Side-chain changes in a minibinder against a peptidase C39-like protein

A protein surface built largely from loops poses a mixed chemical problem: a binder must cover its nonpolar groups while making up for the water it strips from polar side chains and exposed backbone. Here that surface belongs to a peptidase C39-like protein from Comamonadaceae, and the binder is a helical miniprotein of 64 residues. All structures and binding outcomes are computed, and none is measured.

Target sequence: MATKTKAPPAAKTAAPAAVADSAPNETGFPAGFVSPFTRVEMQPNVRIDDGLAAVATLTGQPLETITKDALKHGLAPHGPAWVYAPILISILRQYGLNAEEKECPTLDALPDVALITAQYNPATQYGRWVLWHHVRATGKIKSFHYVIDPAYWIDPSQHIVTTDIQQRLITPKSNIYYLEITPKTAAKGKAK

Starting binder: MDREELEAIIAGLPEKDAAAIRGLFEESGQDVEEFARYVRHNADNPNLPEPIRAAFREVVRRLQ

The two are predicted to dock like this:
């Protein structure tokens, strides 16, 4: 099985002109739905910064800002910018978010908003970080889910994945590893 | 470190460590010097999973 997580060394400009906006290209979305998230694309370089791009997408922060935050939390200044959960958790805390690493057996068990690992590799204990969003039904729109994929090497029509997420992104016979994200609570209010 | 040195180190690692190091290198840009810097920088990084840190420490140890 060939993995699709490899970052090709060639700096291809497959994405037309740095359009990092997923809202106007809502392929597969129900009519009238506009995502609250704007895709931030990974840099096409040797740094492999999918996790940073996923956090930038989730928080609405520039990729450069998230990268600087990651350096403060121990990201190596050279080589791949792979980030495992602890660094992402530390960054998200700066933006008022608690994050907890969890796993679940099926997509249906995911929270409404999560960072999940696509194409997880047990040997490296790493998967490509992507943004998961499960939109609950309203009177106008049926419940649905989608993934925003920051990978620069994926065909633009697949930057937003609305169908076949399990088959396309989730490693067979593996749990889904993800970050459950919640707003920071006022711990003093809970301890009374 | 050059490509031949990295491959020799990987070949001498326990299978689990070798799989982790090879998998990460293959998913990187495969720039050996940048990868070696990453491994050295992160061998004692508490933000990495222990099995990955252990594999990195084995690589560093064999580089002297």
């Amino acid at each position: 099985m060939a993995t699709k997580t490899k970052a090709p060394p060639a700096a291809k400009t497959a994405a037309p002109a740095a359009v990092a906006d997923s809202a106007p290209n809502e392929t597969g979305f129900p009519a009238g739905f506009v995502s609250p998230f704007t895709r931030v694309e990974m840099q096409p370089n040797v740094r492999i910064d999918d996790g940073l791009a996923a956090v930038a997408t989730l928080t609405g922060q520039p990729l450069e800002t998230i990268t600087k935050d990651a350096l403060k939390h121990g990201l190596a200044p050279h080589g791949p910018a792979w980030v495992y959960a602890p660094i992402l958790i530390s960054i998200l805390r700066q933006y008022g978010l608690n994050a907890e690493e969890k796993e679940c057996p099926t997509l249906d068990a995911l929270p409404d908003v999560a960072l999940i690992t696509a194409q997880y590799n047990p040997a490296t204990q790493y998967g490509r970080w992507v943004l998961w969003h499960h939109v609950r039904a309203t009177g106008k729109i049926k419940s649905f889910h989608y993934v925003i994929d920051p990978a620069y090497w994926i065909d633009p029509s697949q930057h937003i994945v609305t169908t076949d997420i399990q088959q396309r992104l989730i490693t067979p016979k593996s749990n889904i590893y993800y970050l459950e994200i919640t707003p920071k609570t006022a711990a003093k209010g809970k301890a009374k | 470190m050059d490509r031949e040195e990295l491959e020799a180190i990987i070949a001498g690692l326990p299978e689990k460590d070798a799989a982790a190091i090879r998998g990460l290198f293959e998913e990187s840009g495969q720039d050996v010097e940048e990868f070696a810097r990453y491994v050295r920088h992160n061998a004692d990084n508490p933000n990495l999973p222990e099995p990955i840190r252990a594999a990195f420490r084995e690589v560093v140890r064999r580089l002297q």

The starting design, which has no reliably modelled position on the target, is the first running best. Each step makes two mutations in the running best, and residues belong to the binder unless assigned to the target.

For the mutations Ala19 to Ile and Glu27 to Ile, predicted binding is weakened relative to the running best. Both put branched, nonpolar side chains on helix 2. Neither this variant nor its parent docks convincingly, so contacts cannot explain the loss.

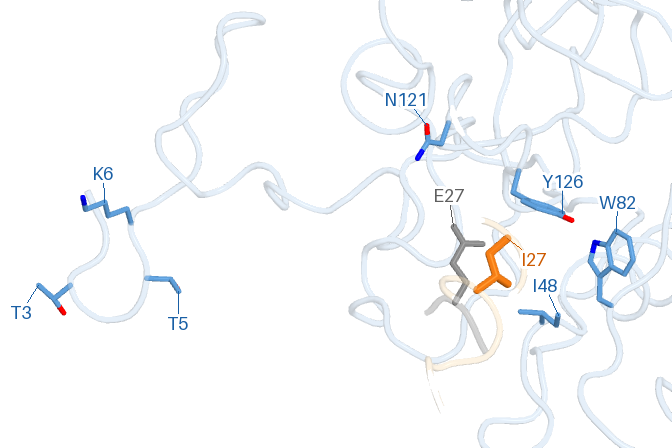
Glu27 to Ile, with the old side chain gray, the new one orange and target residues blue, including Ile48, Trp82, Asn121 and Tyr126. These views use one predicted model apiece and draw its polar contacts as dashes; the text follows the consensus of the predictions, so the two can differ.

The call for Glu26 to Ala with Glu27 to Arg is that predicted binding is down. Helix 2 loses two negative charges and gains a positive one, but the placement remains too uncertain to tie this to any target residue.

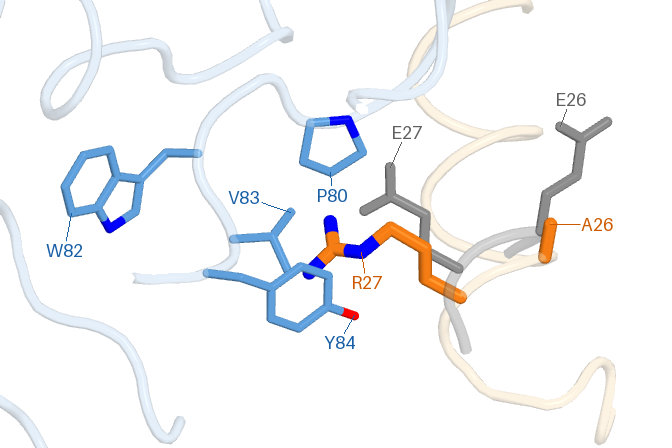
Glu26 to Ala and Glu27 to Arg, overlaid in the variant's pose, with target Pro80, Trp82, Val83 and Tyr84.

Put simply, Ala20 to Ser with Glu26 to Pro is predicted to make the binder stick less tightly. Proline lacks the amide hydrogen that a helix uses, so it may disturb helix 2, although there are no dependable contacts to consult.

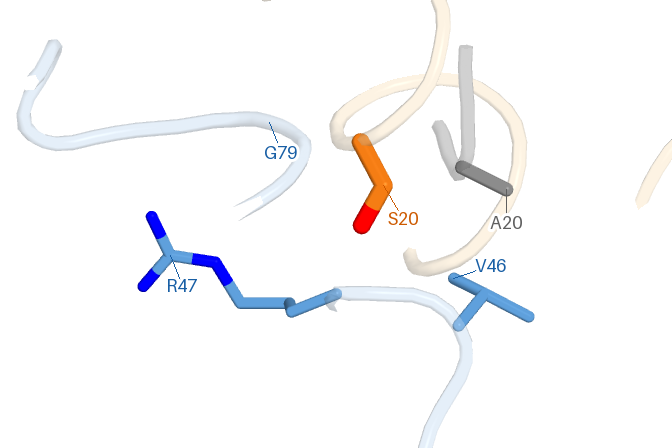
Ala20 to Ser, overlaid in the variant's pose, with target Val46, Arg47 and Gly79.

With Glu27 to Gln and Glu34 to Trp, modelled binding strength seems lower than for the running best. Acids on helices 2 and 3 give way to an amide and a large ring. No clear binding mode emerges to explain the result, and the starting design stays.

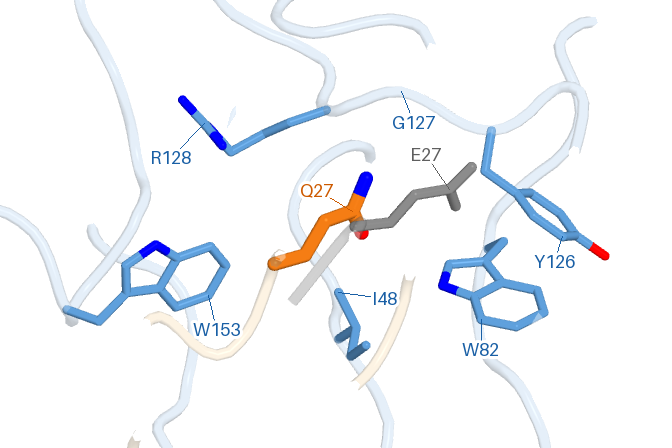
Glu27 to Gln, overlaid in the variant's pose, with target residues including Ile48, Trp82 and Tyr126.

The variant with Glu26 to Asp and Asn45 to Thr is expected to bind more tightly than the running best, and both mutations are carried forward. The binder now has a defined position, with Leu24 and Glu27 against target Trp82 and Leu48 against target Tyr84. Yet Asp26 on helix 2 makes no consistent contact, and the loop residue Thr45 only grazes target Gly74, so their own contacts do not explain the gain.

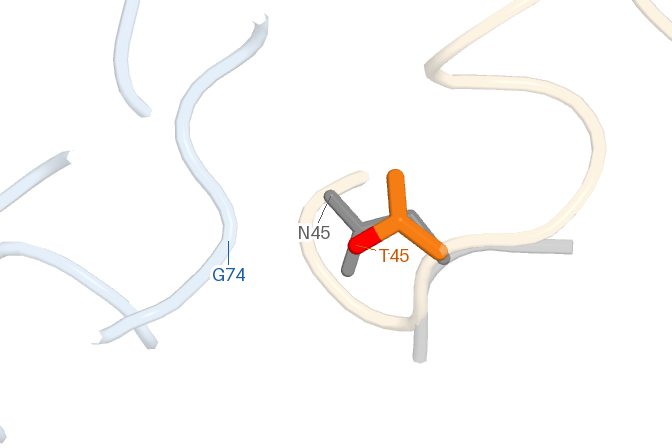
Asn45 to Thr, with target Gly74.

The computed outcome of Leu24 to Met with Glu27 to Leu is a large loss in target engagement. In the running best, both helix 2 residues rest on target Trp82, and Leu24 also meets target Thr124. The variant loses its defined position. Flexible methionine may fit this patch less well than leucine, but the step does not separate the mutations.

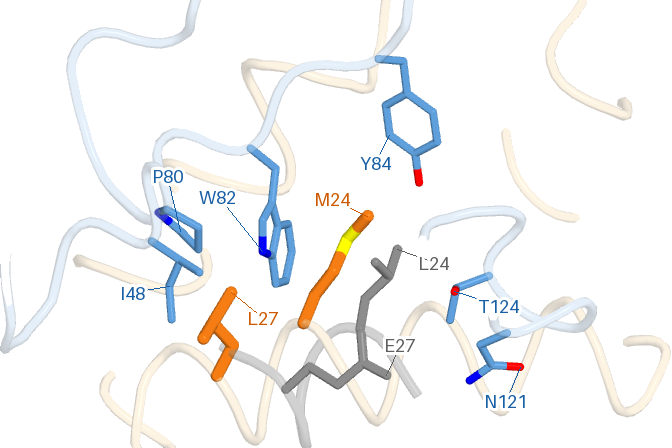
Leu24 to Met and Glu27 to Leu, overlaid in the earlier pose, with target residues including Trp82, Asn121 and Thr124.

For Leu24 to Met with Pro51 to Ile, predicted binding is greatly weakened. Pro51 on helix 4 only brushes target Gln125, and again the variant cannot be placed reliably. Met24 is common to this step and the previous one, which casts suspicion on altered packing against target Trp82 and Thr124.

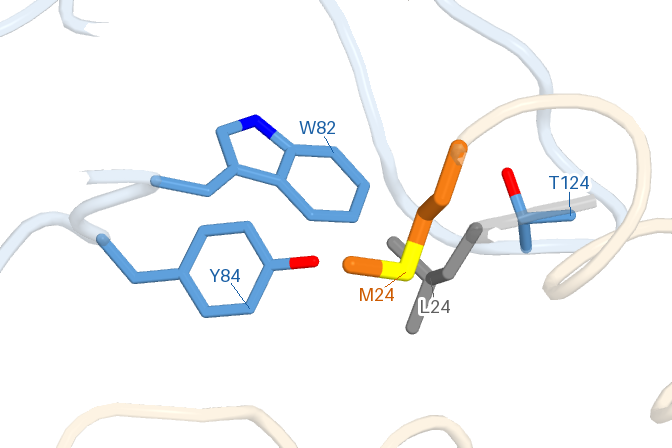
Leu24 to Met, with target Trp82, Tyr84 and Thr124.

The call for Glu27 to Tyr with Leu48 to Glu is that predicted binding is sharply down. A bulky ring replaces the side chain lying on target Trp82, and a carboxylate replaces the loop leucine covering target Tyr84. Either crowding or the cost of burying a charge could explain why no clear docking remains.

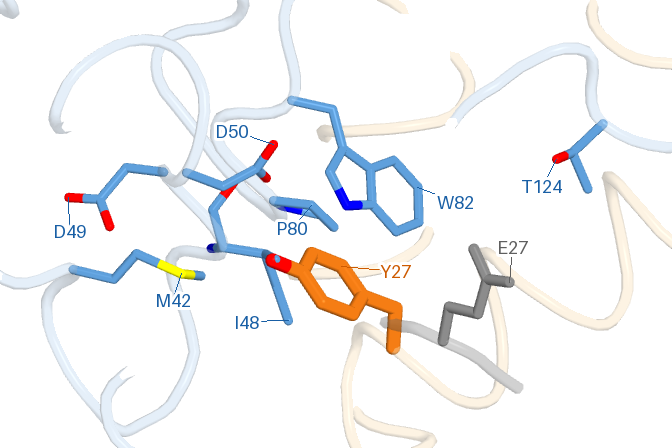
Glu27 to Tyr, overlaid in the earlier pose, with target residues including Ile48, Pro80, Trp82 and Thr124.

Arg37 to Glu with Leu48 to Lys is predicted to make the binder stick less tightly. Arg37 on helix 3 lies against target His78 and hydrogen-bonds to it, whereas the variant has no trustworthy contacts. Both charges have now appeared at position 48 in losing pairs, suggesting that target Tyr84 prefers a nonpolar partner.

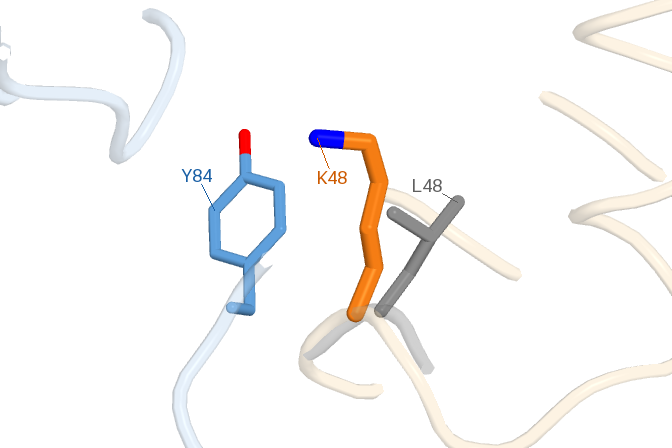
Leu48 to Lys, with target Tyr84.

With Leu24 to Val and Thr45 to Asn, modelled binding strength seems far lower than for the running best. The placement becomes uncertain. Valine is shorter than leucine and less suited to a helix, so it may fail to span target Trp82 and Thr124. The reversion at position 45 alters only a glancing contact with target Gly74.

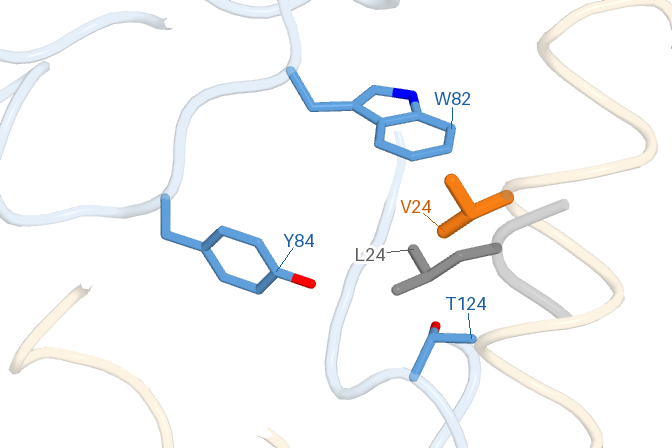
Leu24 to Val, overlaid in the earlier pose, with target Trp82, Tyr84 and Thr124.

The variant with Gln30 to Ile and Thr45 to Asn is expected to bind more tightly, and it becomes the running best. Gln30, in a loop, has no regular partner, while Ile30 settles against the nonpolar target residues Val46 and Pro80. The restored Asn45 hydrogen-bonds to the backbone of target Gly74, and Asn47 gains a bond to that of target His73. In exchange, Glu34 and His41 lose their bonds to the target backbone at Gly79 and Gly74, respectively, and Arg37 stops packing against target His78. Either mutation may drive the gain, but Asn45 is evidently tolerated, which points to Val24 in the preceding loss.

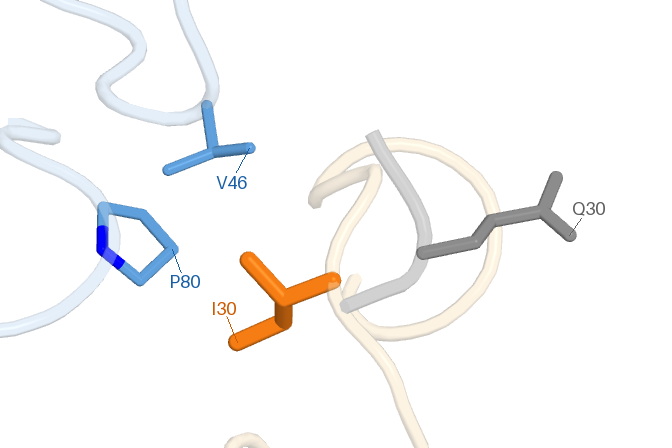
Gln30 to Ile, with target Val46 and Pro80.

The computed outcome of Ala19 to Tyr with Glu27 to Ser is a large loss in engagement. In the running best, Ala19 skims target Ala123 and Glu27 now hydrogen-bonds to target Asn121. The variant finds no settled position, perhaps because tyrosine is too large for the first spot or serine too short for the second.

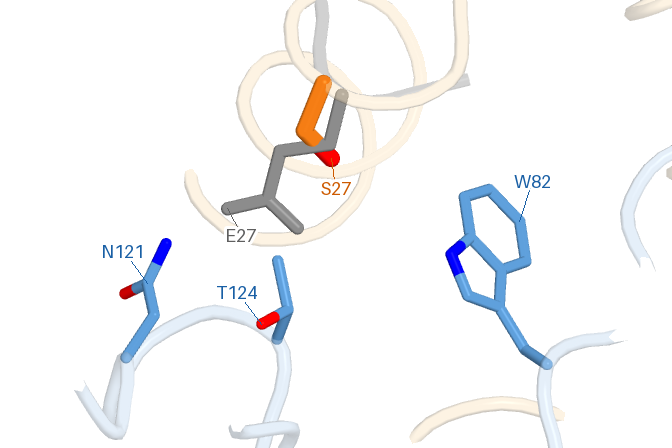
Glu27 to Ser, overlaid in the earlier pose, with target Trp82, Asn121 and Thr124.

For Glu34 to Asp with Asn47 to His, predicted binding is greatly weakened. Glu34 has only a marginal contact with target Gly79, whereas the loop residue Asn47 bonds to the backbone of target His73 and leans on target Ile87. The variant no longer docks clearly. A histidine ring may fit poorly there, though the shorter acid on helix 3 could also contribute.

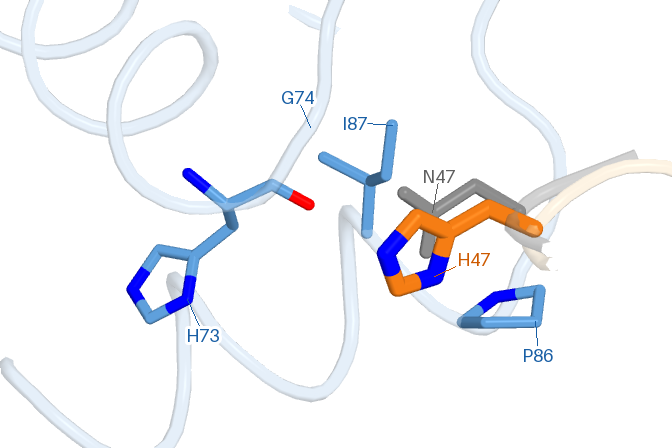
Asn47 to His, with target His73, Gly74, Pro86 and Ile87.

The call for Glu27 to Leu with Pro51 to Ile is that predicted binding is sharply up, and both mutations are kept. Position 27 trades its hydrogen bond to target Asn121 for packing against target Trp82 and Tyr126, whose rings suit a hydrocarbon side chain. Ile51, like the proline, scarcely reaches target Gln125. The contacts suggest that Leu27 matters more, although no variant isolates it. Each mutation appears earlier in a losing pair with Met24, consistent with methionine masking a benefit, but the running best has also changed since.

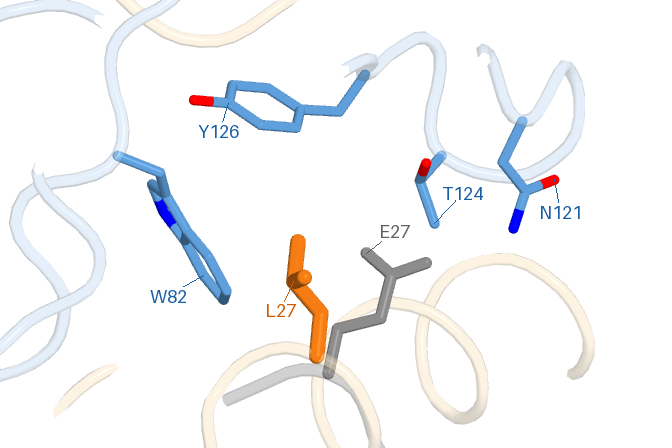
Glu27 to Leu, with target Trp82, Asn121, Thr124 and Tyr126.

Put simply, Phe35 to Leu with Ile51 to Val is predicted to make the binder stick far less tightly. Phe35 on helix 3 has no persistent target contact and Ile51 only grazes target Gln125, so the interface does not explain the loss of a defined pose. Phe35 may instead support the binder's own fold.

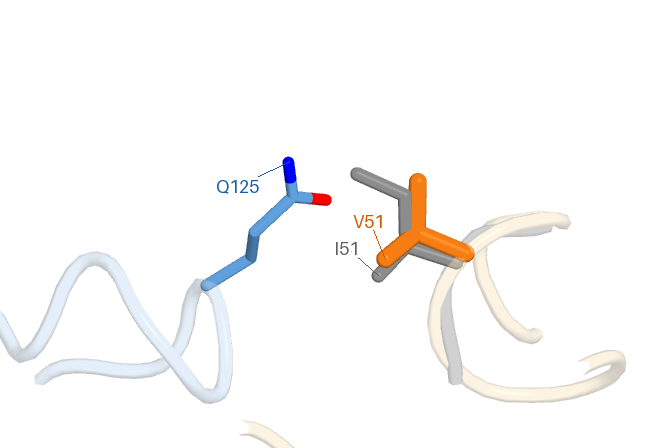
Ile51 to Val, overlaid in the earlier pose, with target Gln125.

With Asn47 to Val and Ile51 to Thr, modelled binding strength seems about level with the running best, which is retained. Val47 gives up the backbone bond to target His73 but sits against target Gly74 and Ile87. Thr51 gains a hydrogen bond to target Gln125, while Pro49 loses its packing there. These exchanges may roughly cancel.

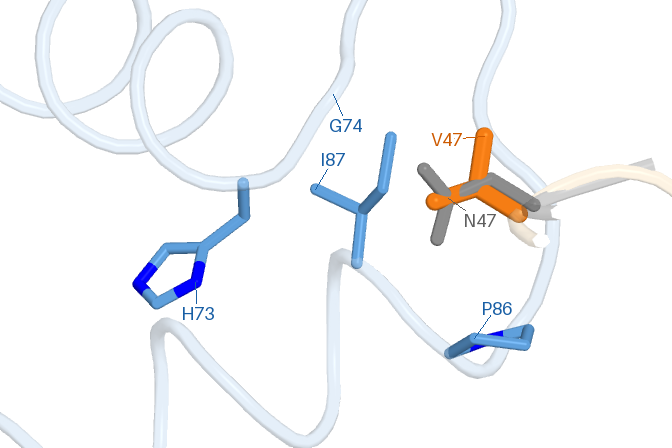
Asn47 to Val, with target His73, Gly74, Pro86 and Ile87.

The variant with Leu24 to Ala and Leu27 to Phe is expected to bind far less tightly than the running best. The two leucines together cover target Trp82, Thr124 and Tyr126, and without them no reliable placement survives. Alanine probably leaves a gap that the larger phenylalanine, one helical turn away, cannot make up for.

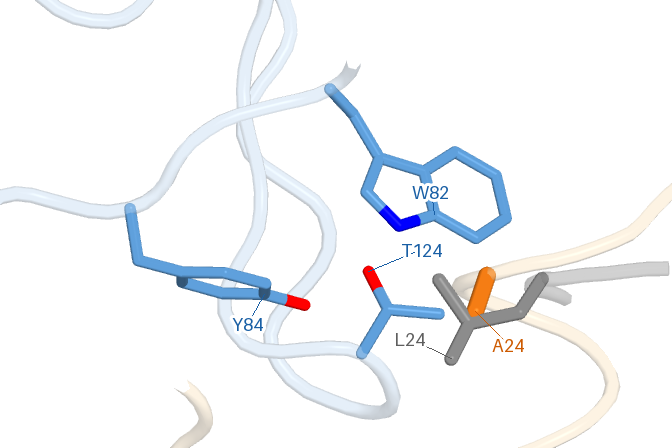
Leu24 to Ala, overlaid in the earlier pose, with target Trp82, Tyr84 and Thr124.

The best design overall carries Glu26 to Asp, Glu27 to Leu, Gln30 to Ile and Pro51 to Ile, with position 45 back to asparagine. Its interface is modelled with confidence, and its predicted binding is far better than that of the start.

Final binder: MDREELEAIIAGLPEKDAAAIRGLFDLSGIDVEEFARYVRHNADNPNLPEIIRAAFREVVRRLQ

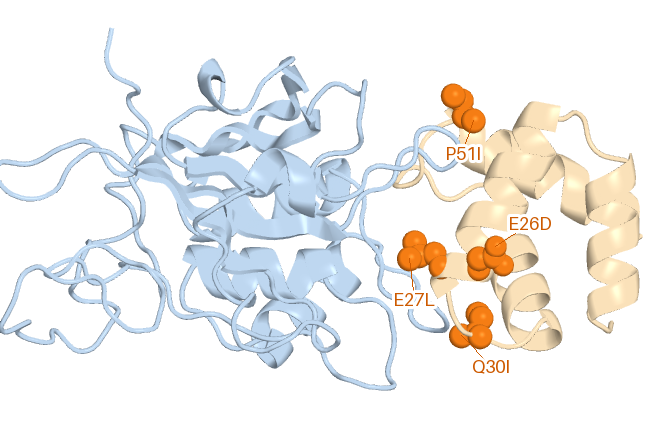
The final complex, with the target pale blue, the binder pale orange and side chains that differ from the start as orange spheres.

The predictions favor a binder that covers the target's loop aromatics with medium-sized nonpolar side chains. Target Trp82 is central, met by Leu24, Leu27, Ser28 and Tyr38, the last of which also hydrogen-bonds to it and lies against target Ala76 and Pro80. Around this core, Leu27 reaches target Tyr126, Ile30 meets target Pro80, Leu48 and Pro49 cover target Tyr84, and Ile52 joins Leu24 on target Thr124. Beside target Ile87, position 47 appears to suit a compact side chain, either asparagine or, alongside Thr51, valine.

The predictions argue most consistently against replacing Leu24, since methionine, valine and alanine all accompany large losses. They also disfavor variants with a charge at position 48, histidine at 47, serine or an aromatic ring at 27, or leucine in place of Phe35. Because every mutation comes with a partner, each of these preferences remains an inference.